The target is an O-antigen related protein from Bacteroidales.

Target sequence: MLIDSSIINKIKAEAEHSPRRRMNFCLHEDFFSNAQKMLNYFLPDTVVPIHRHQTKNETYIIISGKVEVIFTNDHKEVCNTFILNRENGVYGIDIPKGQWHTIKVKEPSLIFECSDGPYIPLLEDDILGSL

Starting minibinder sequence: SIRRFLKILKVIIKEMKEGEILDKHYILQKLRMLKKSVKDLKEEKDNDLYDEILEIIDEAKKEAKKEDFKAVVKDLEKVEEKIKKLL

In silico complex, binder last:
């Protein structure tokens, strides 16, 4: 299967009609797959809580748009902010295990996201909430 | 493993019950992945309960297409009860 404008337009349309204001498209087959790989389309009003993945690195590659990735400590205090935007030559970010992070979507954005190993649900202790 | 599947299922049920924003396409994607995971468990070690579980997931897909998300939750809770019998 090609990842082309036909697939991207479908994901975009689904995001636009979603109350979550976002849509993913999983490229991995099931929850037991040895890697999680997905396309994410985000609209600017998407809300992502501050969270961490204690056992997995997570990589974002921005395909289009503009997204601010925000690192915090465990008290919701901002430590770093990174703007992903191809026009400025910032194509992605690799988020280490245990790093508290969230995003703010500046423009409608398409991101390829991947992480190591099979799906692991977030625990309540791995979610801090909104900034 | 059966325990891993159960953990994933519990998280999905909690997301649907606790006021998470519900979206037909997102839920159908989760149901498709649950079905595939049950088929994988069945191939490892077959049990008649897996056939019952697969039928319930297929019904949940029909309910999700109708956007009857309360019915989907009830069906997934039945799946949870049946999976626990395999522990």
């Amino acid at each position: 299967m090609l990842i082309d404008s036909s697939i991207i337009n479908k994901i975009k349309a689904e995001a636009e009609h979603s109350p979550r204001r976002r849509m993913n498209f999983c490229l991995h087959e099931d929850f037991f797959s040895n890697a999680q790989k997905m396309l994410n389309y985000f609209l600017p009003d998407t809300v992502v809580p501050i969270h961490r993945h204690q056992t997995k690195n997570e990589t974002y590659i921005i395909i289009s748009g503009k997204v601010e990735v925000i690192f915090t400590n465990d008290h919701k205090e901002v430590c770093n902010t990174f703007i992903l935007n191809r026009e400025n030559g910032v194509y992605g970010i690799d988020i280490p295990k245990g790093q508290w992070h969230t995003i703010k979507v500046k423009e409608p954005s398409l991101i390829f996201e991947c992480s190591d190993g099979p799906y692991i649900p977030l625990l309540e202790d791995d979610i801090l909430g909104s900034l | 493993s059966i325990r891993r599947f159960l953990k994933i299922l519990k998280v999905i049920i909690k997301e649907m019950k606790e006021g998470e924003i519900l979206d037909k396409h997102y839920i159908l994607q989760k149901l498709r992945m649950l079905k595939k995971s049950v088929k994988d468990l069945k191939e490892e070690k077959d049990n008649d309960l897996y056939d019952e579980i697969l039928e319930i997931i297929d019904e949940a897909k029909k309910e999700a297409k109708k956007e009857d998300f309360k019915a989907v939750v009830k069906d997934l809770e039945k799946v949870e009860e049946k999976i626990k019998k395999l522990l």

All structures and binding effects described here are computed predictions, not experimental findings.

How does Ser1Trp + Asp23Gln, in the binder's loops, compare with the starting template?

Prediction: Affinity is about level, and the template stays. Ser1 only grazes target Phe32, while Asp23 hydrogen-bonds to target Ser18 and forms a salt bridge with Arg20. Glutamine lacks the charge for that bridge, but the candidate cannot be placed reliably, so contacts cannot explain the tie.

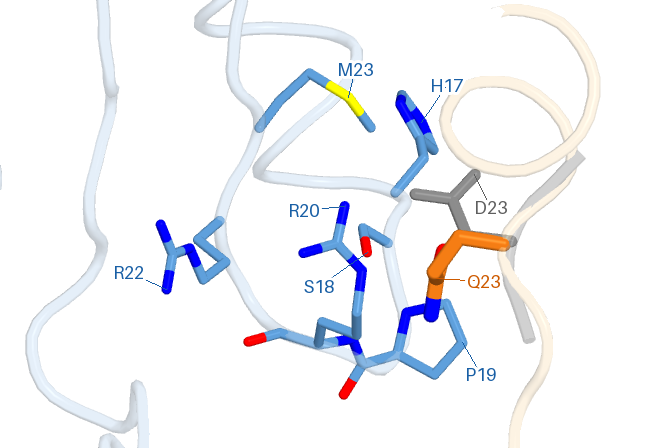
Asp23Gln overlaid on the earlier pose near target Ser18 and Arg20, with the old side chain gray, the new orange and the target blue. Only one of the repeated predictions is pictured each time, with dashes for its possible hydrogen bonds; some don't hold up in repeat predictions, and the text doesn't count them.

What follows from Glu20Lys + Lys36Arg, in a loop and helix 2?

Prediction: Affinity rises, and this becomes the template. The binder's salt bridge at position 36 moves from target Asp30 to target Glu29, perhaps reflecting arginine's longer reach. Lys20 only brushes target Arg20, and binder Tyr26 gains contact with target Met23. Either mutation could be responsible.

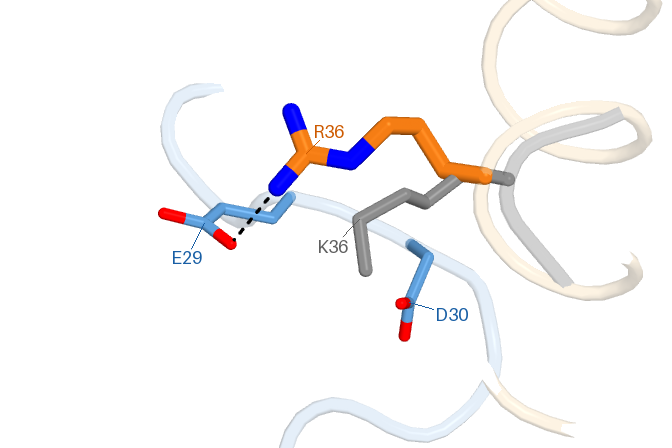
Lys36Arg with target Glu29 and Asp30.

What about Leu22Tyr + Gln29Leu, in the same loop and helix?

Prediction: The candidate scores far below the template, with no dependable pose. Binder Leu22 hardly meets target Pro19, but Gln29 hydrogen-bonds to target Asn24 and the Cys26 backbone. A leucine side chain cannot make such bonds, a plausible cost, though the tyrosine may also contribute.

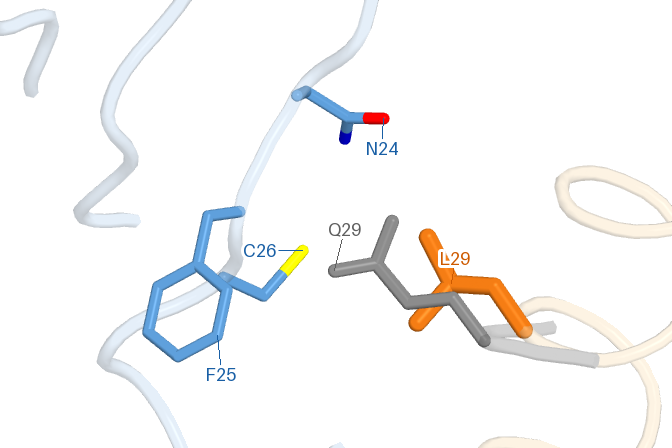
Gln29Leu by target Asn24, Phe25 and Cys26.

How does helix 1 respond to Phe5Ile + Ile8Phe?

Prediction: The loss is large, and the binding mode is uncertain. In the template, Phe5 rests on target Phe32, and Ile8 sits among target Phe31, Tyr119 and Pro121. Both sites remain hydrophobic, which suggests that shape matters as well.

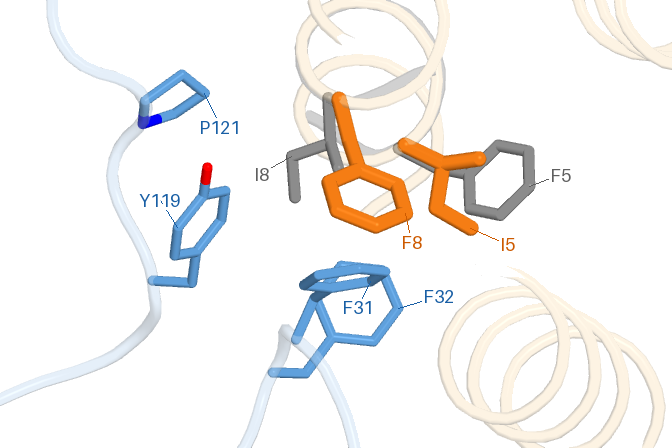
Phe5Ile + Ile8Phe overlaid on the earlier pose, with target Phe31, Phe32, Tyr119 and Pro121.

What happens with Ile8Tyr + Met33Arg, one in each interface helix?

Prediction: Affinity falls steeply, and no reliable placement emerges. A ring may overcrowd the space binder Ile8 fills. Binder Met33 lies against target Asp30 and Phe31, where arginine might pair with the acid but could also bury a charge beside the ring.

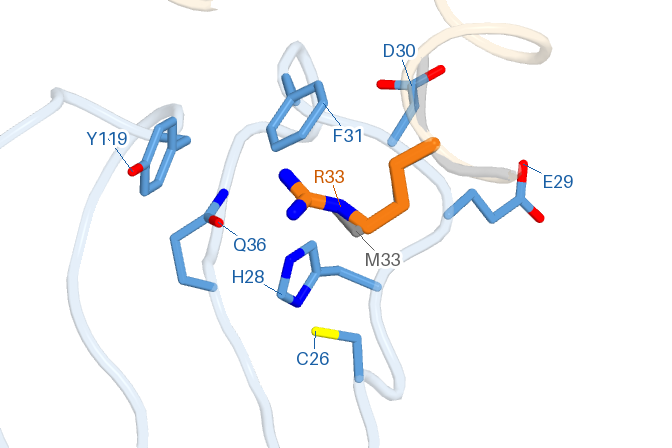
Met33Arg overlaid on the earlier pose, near target Asp30 and Phe31.

Where does Ser1Met + Gln29Glu, at the N-terminus and in helix 2, stand?

Prediction: It scores above the template and replaces it. Met1 leans on target Phe32, which serine scarcely reached, plausibly covering more nonpolar surface. Binder Glu29 keeps the hydrogen bond to the target Cys26 backbone but gives up Asn24. Binder Arg32 now bonds to that backbone too, while Tyr26 leaves target Met23.

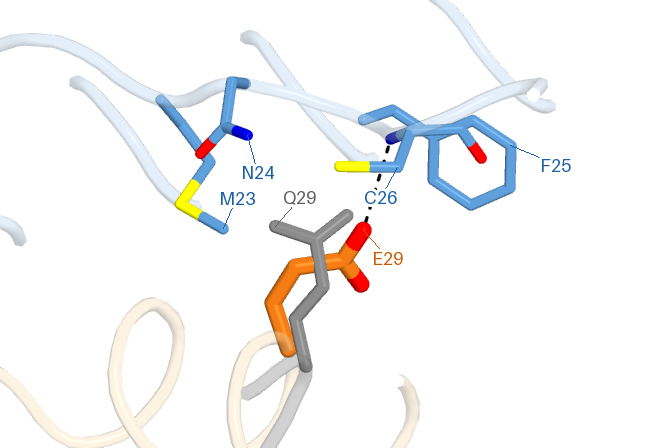
Gln29Glu beside target Met23, Asn24 and Cys26.

What does Lys7Phe + Ile12Phe do in helix 1?

Prediction: There is a gain, and both mutations carry forward. Lys7 had no lasting contact, whereas Phe7 lies on target Pro121 and Leu123, nonpolar partners suited to a ring. Position 12 loses its faint touch on target Phe31. This points to Phe7, though neither mutation is tested alone.

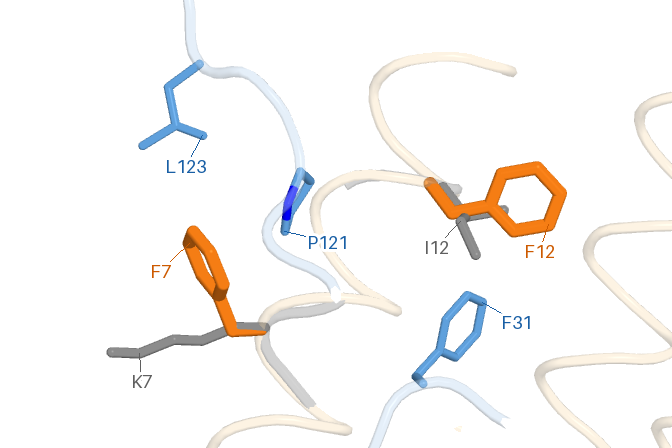
Lys7Phe + Ile12Phe with target Phe31, Pro121 and Leu123.

How does Arg4His + His25Phe, in helices 1 and 2, fare?

Prediction: Affinity rises, making this the template. Arg4 lay against target Phe32 and Pro118; His4 hydrogen-bonds to the target Tyr119 backbone. Phe25 meets target Glu14 and Met23 just as histidine did, and its less polar ring may suit the methionine better.

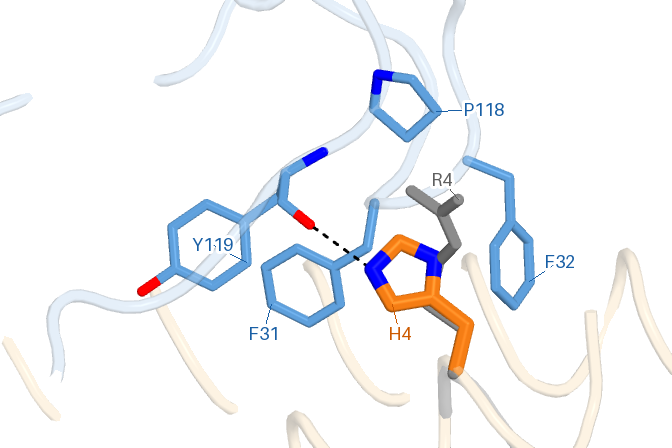
Arg4His among target Phe32, Pro118 and Tyr119.

What comes of Asp23Ala + Ser37Pro, in a loop and helix 2?

Prediction: A large loss, with the pose unresolved. Alanine cannot reproduce Asp23's bonds to target Ser18 and Arg20. Binder Ser37 hydrogen-bonds to the target Phe31 backbone and touches Phe32; proline removes its hydroxyl and may kink the helix.

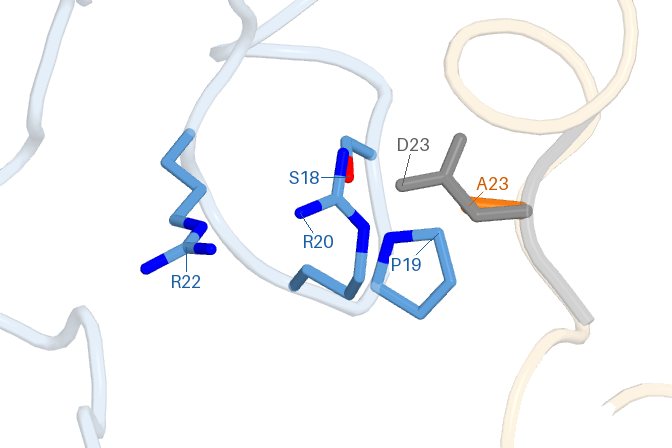
Asp23Ala overlaid on the earlier pose, by target Ser18, Pro19 and Arg20.

And Glu29Lys + Leu41Gln, both in helix 2?

Prediction: This candidate scores far below the template and cannot be positioned with confidence. Binder Glu29 accepts a hydrogen bond from the target Cys26 backbone, as glutamine can and a lysine side chain cannot. Gln41 also puts a polar group where leucine covered target Phe32. Either could hurt.

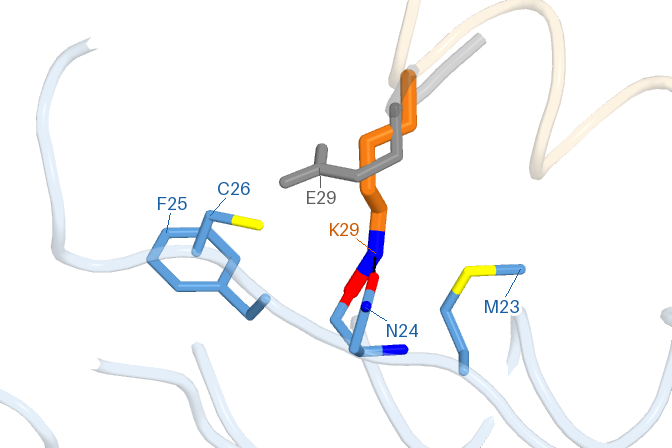
Glu29Lys near target Met23 and Cys26.

What is the effect of Lys30Gln + Asp40Arg in helix 2?

Prediction: Affinity rises, and the template takes both mutations. Binder Asp40 sat near the like-charged target Asp30; Arg40 forms a salt bridge with it and still touches target Phe32. Relieving that repulsion is the likelier cause, since Gln30 largely gives up lysine's contact with target Phe31 and its hydrogen bond to Tyr119.

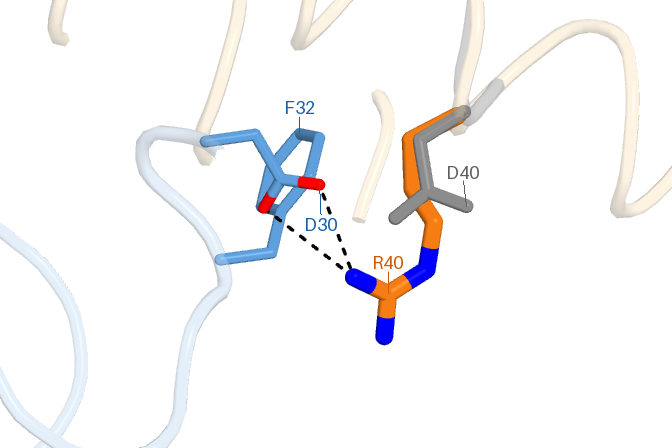
Asp40Arg with target Asp30 and Phe32.

How does Tyr26Met + Leu41Tyr, toward opposite ends of helix 2, compare?

Prediction: It scores below the template. Met26 still meets target Arg20 and Tyr41 still meets target Phe32, though methionine offers no ring to stack against arginine. Binder His4 and Met33 lose target Pro118 and His28 respectively, hinting at a poorer overall fit.

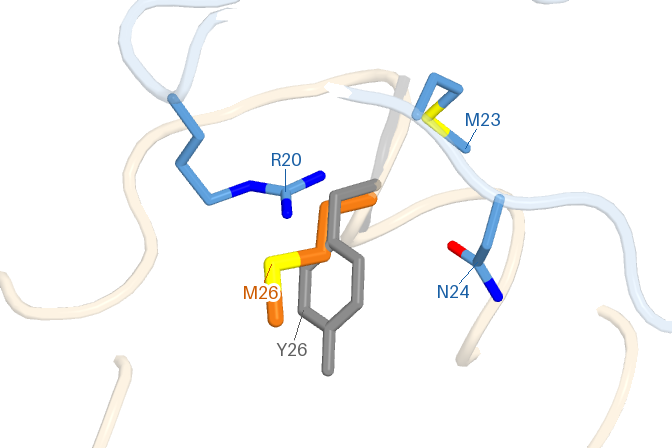
Tyr26Met beside target Arg20, Met23 and Asn24.

What results from Asp23Leu + Ser37Asn, in the loop and helix 2?

Prediction: Affinity falls sharply. Leu23 touches target Ser18 but forms neither the hydrogen bond nor the Arg20 salt bridge. Asn37 keeps its bond to the target Phe31 backbone, yet binder Tyr26 loses target Arg20 and binder Glu29 loses its Cys26 bond. Either the missing acid or added bulk could unsettle the helix.

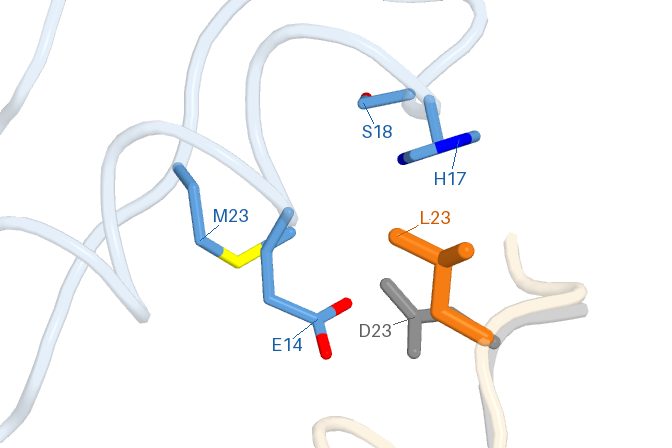
Asp23Leu near target His17 and Ser18, with the old binder overlaid on the new pose.

What do the two helices make of Ile8Val + Leu41Asp?

Prediction: The result is a loss. The shorter Val8 retains target Phe31 and Tyr119 but no longer reaches Pro121. Asp41 loses leucine's contact with target Phe32, a poor partner for a carboxylate. Both changes appear to thin the hydrophobic interface.

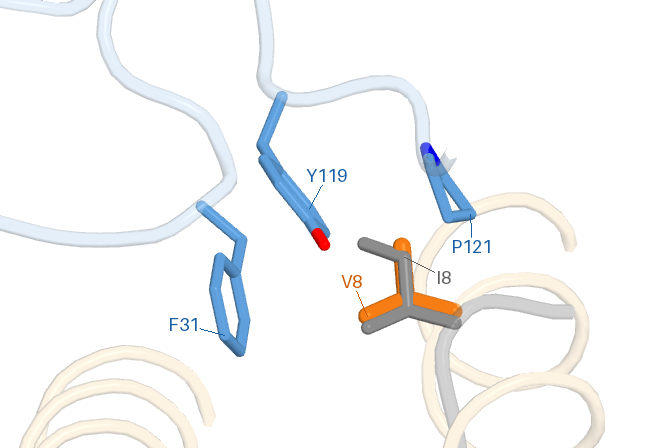
Ile8Val with target Phe31, Tyr119 and Pro121.

How does Lys14Ser + Arg32Leu, in helices 1 and 2, score?

Prediction: Affinity is essentially unchanged, so the template stands. Binder Lys14's salt bridge to target Glu124 disappears, as does binder Arg32's bond to the target Cys26 backbone, and neither replacement holds a contact. These bonds may add little because water competes for the same groups.

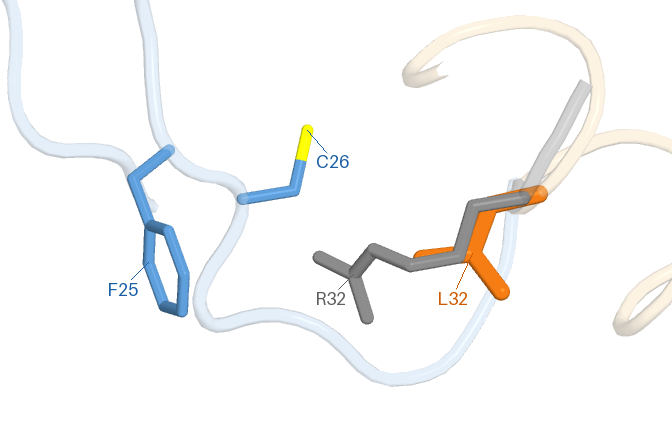
Arg32Leu near target Phe25 and Cys26.

What happens when helix 2 carries Ser37Met + Arg40Tyr?

Prediction: A large loss follows. Met37 still touches target Phe31 and Phe32 but lacks serine's hydrogen bond, and Tyr40 forfeits the salt bridge to target Asp30. Binder Phe5 also loses target Phe32, suggesting that the bulkier pair disturbs neighbouring contacts.

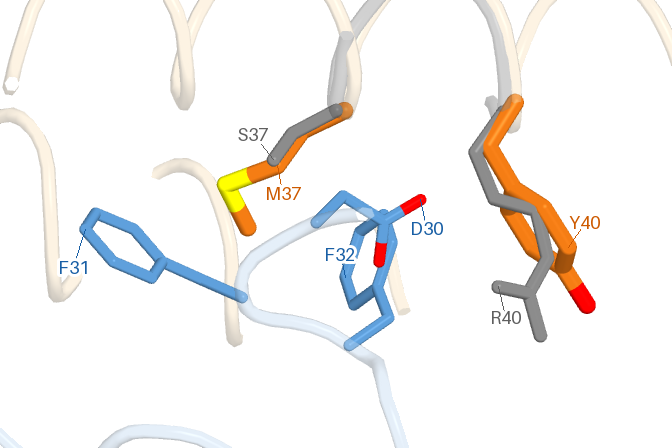
Ser37Met + Arg40Tyr with target Asp30, Phe31 and Phe32.

What about His4Leu + Arg40Lys, in helices 1 and 2?

Prediction: It scores about level with the template, which is retained. Leu4 covers target Phe32 and Pro118 without histidine's backbone bond. Lys40 stays against target Asp30 and Phe32 without a salt bridge. Coverage and a compatible charge may matter more than these particular bonds.

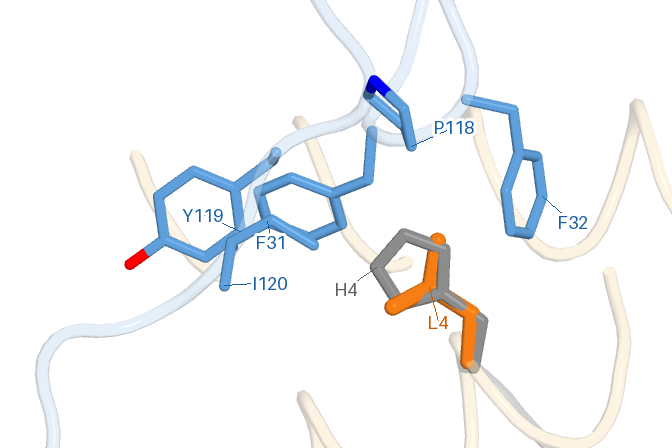
His4Leu among target Phe32, Pro118 and Tyr119.

The best design is the template completed by Lys30Gln + Asp40Arg. Its predicted affinity is far above the start's, and its interface is modelled with confidence.

Final sequence: MIRHFLFILKVFIKEMKEGKILDKFYILEQLRMLKRSVKRLKEEKDNDLYDEILEIIDEAKKEAKKEDFKAVVKDLEKVEEKIKKLL

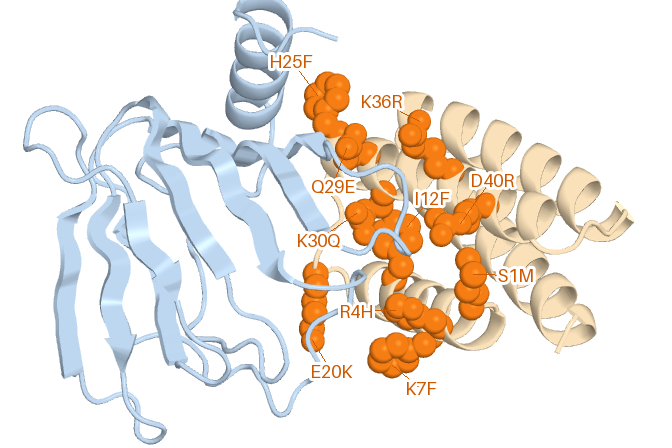
The final complex, with the target pale blue, the binder pale orange and mutated side chains as orange spheres.

The predictions favor close hydrophobic coverage of target Phe31, Phe32 and the stretch from Pro118 to Leu123. Binder Met1, Phe5 and Leu41 cover Phe32, while Met33 and Leu34 meet Phe31. Binder Phe7 and Val11 rest on target Pro121, with Ile8 between Phe31, Tyr119 and Pro121. Binder position 4 appears to accept histidine or leucine.

Around this core, they favor small, polar Ser37 at the target Phe31 backbone, a hydrogen-bond acceptor at binder position 29 for the target Cys26 backbone, and basic residues at binder positions 36 and 40 facing target Glu29 and Asp30. Binder Phe25 meets target Met23, and Tyr26 and Asp23 engage target Arg20, although one candidate scores level without that acid.

The predictions disfavor rings or a shorter chain at binder position 8, leucine or lysine at 29, proline or larger residues at 37, an acid at 40 and polar replacements for Leu41. Because every candidate pairs two mutations, each single-position preference remains an inference.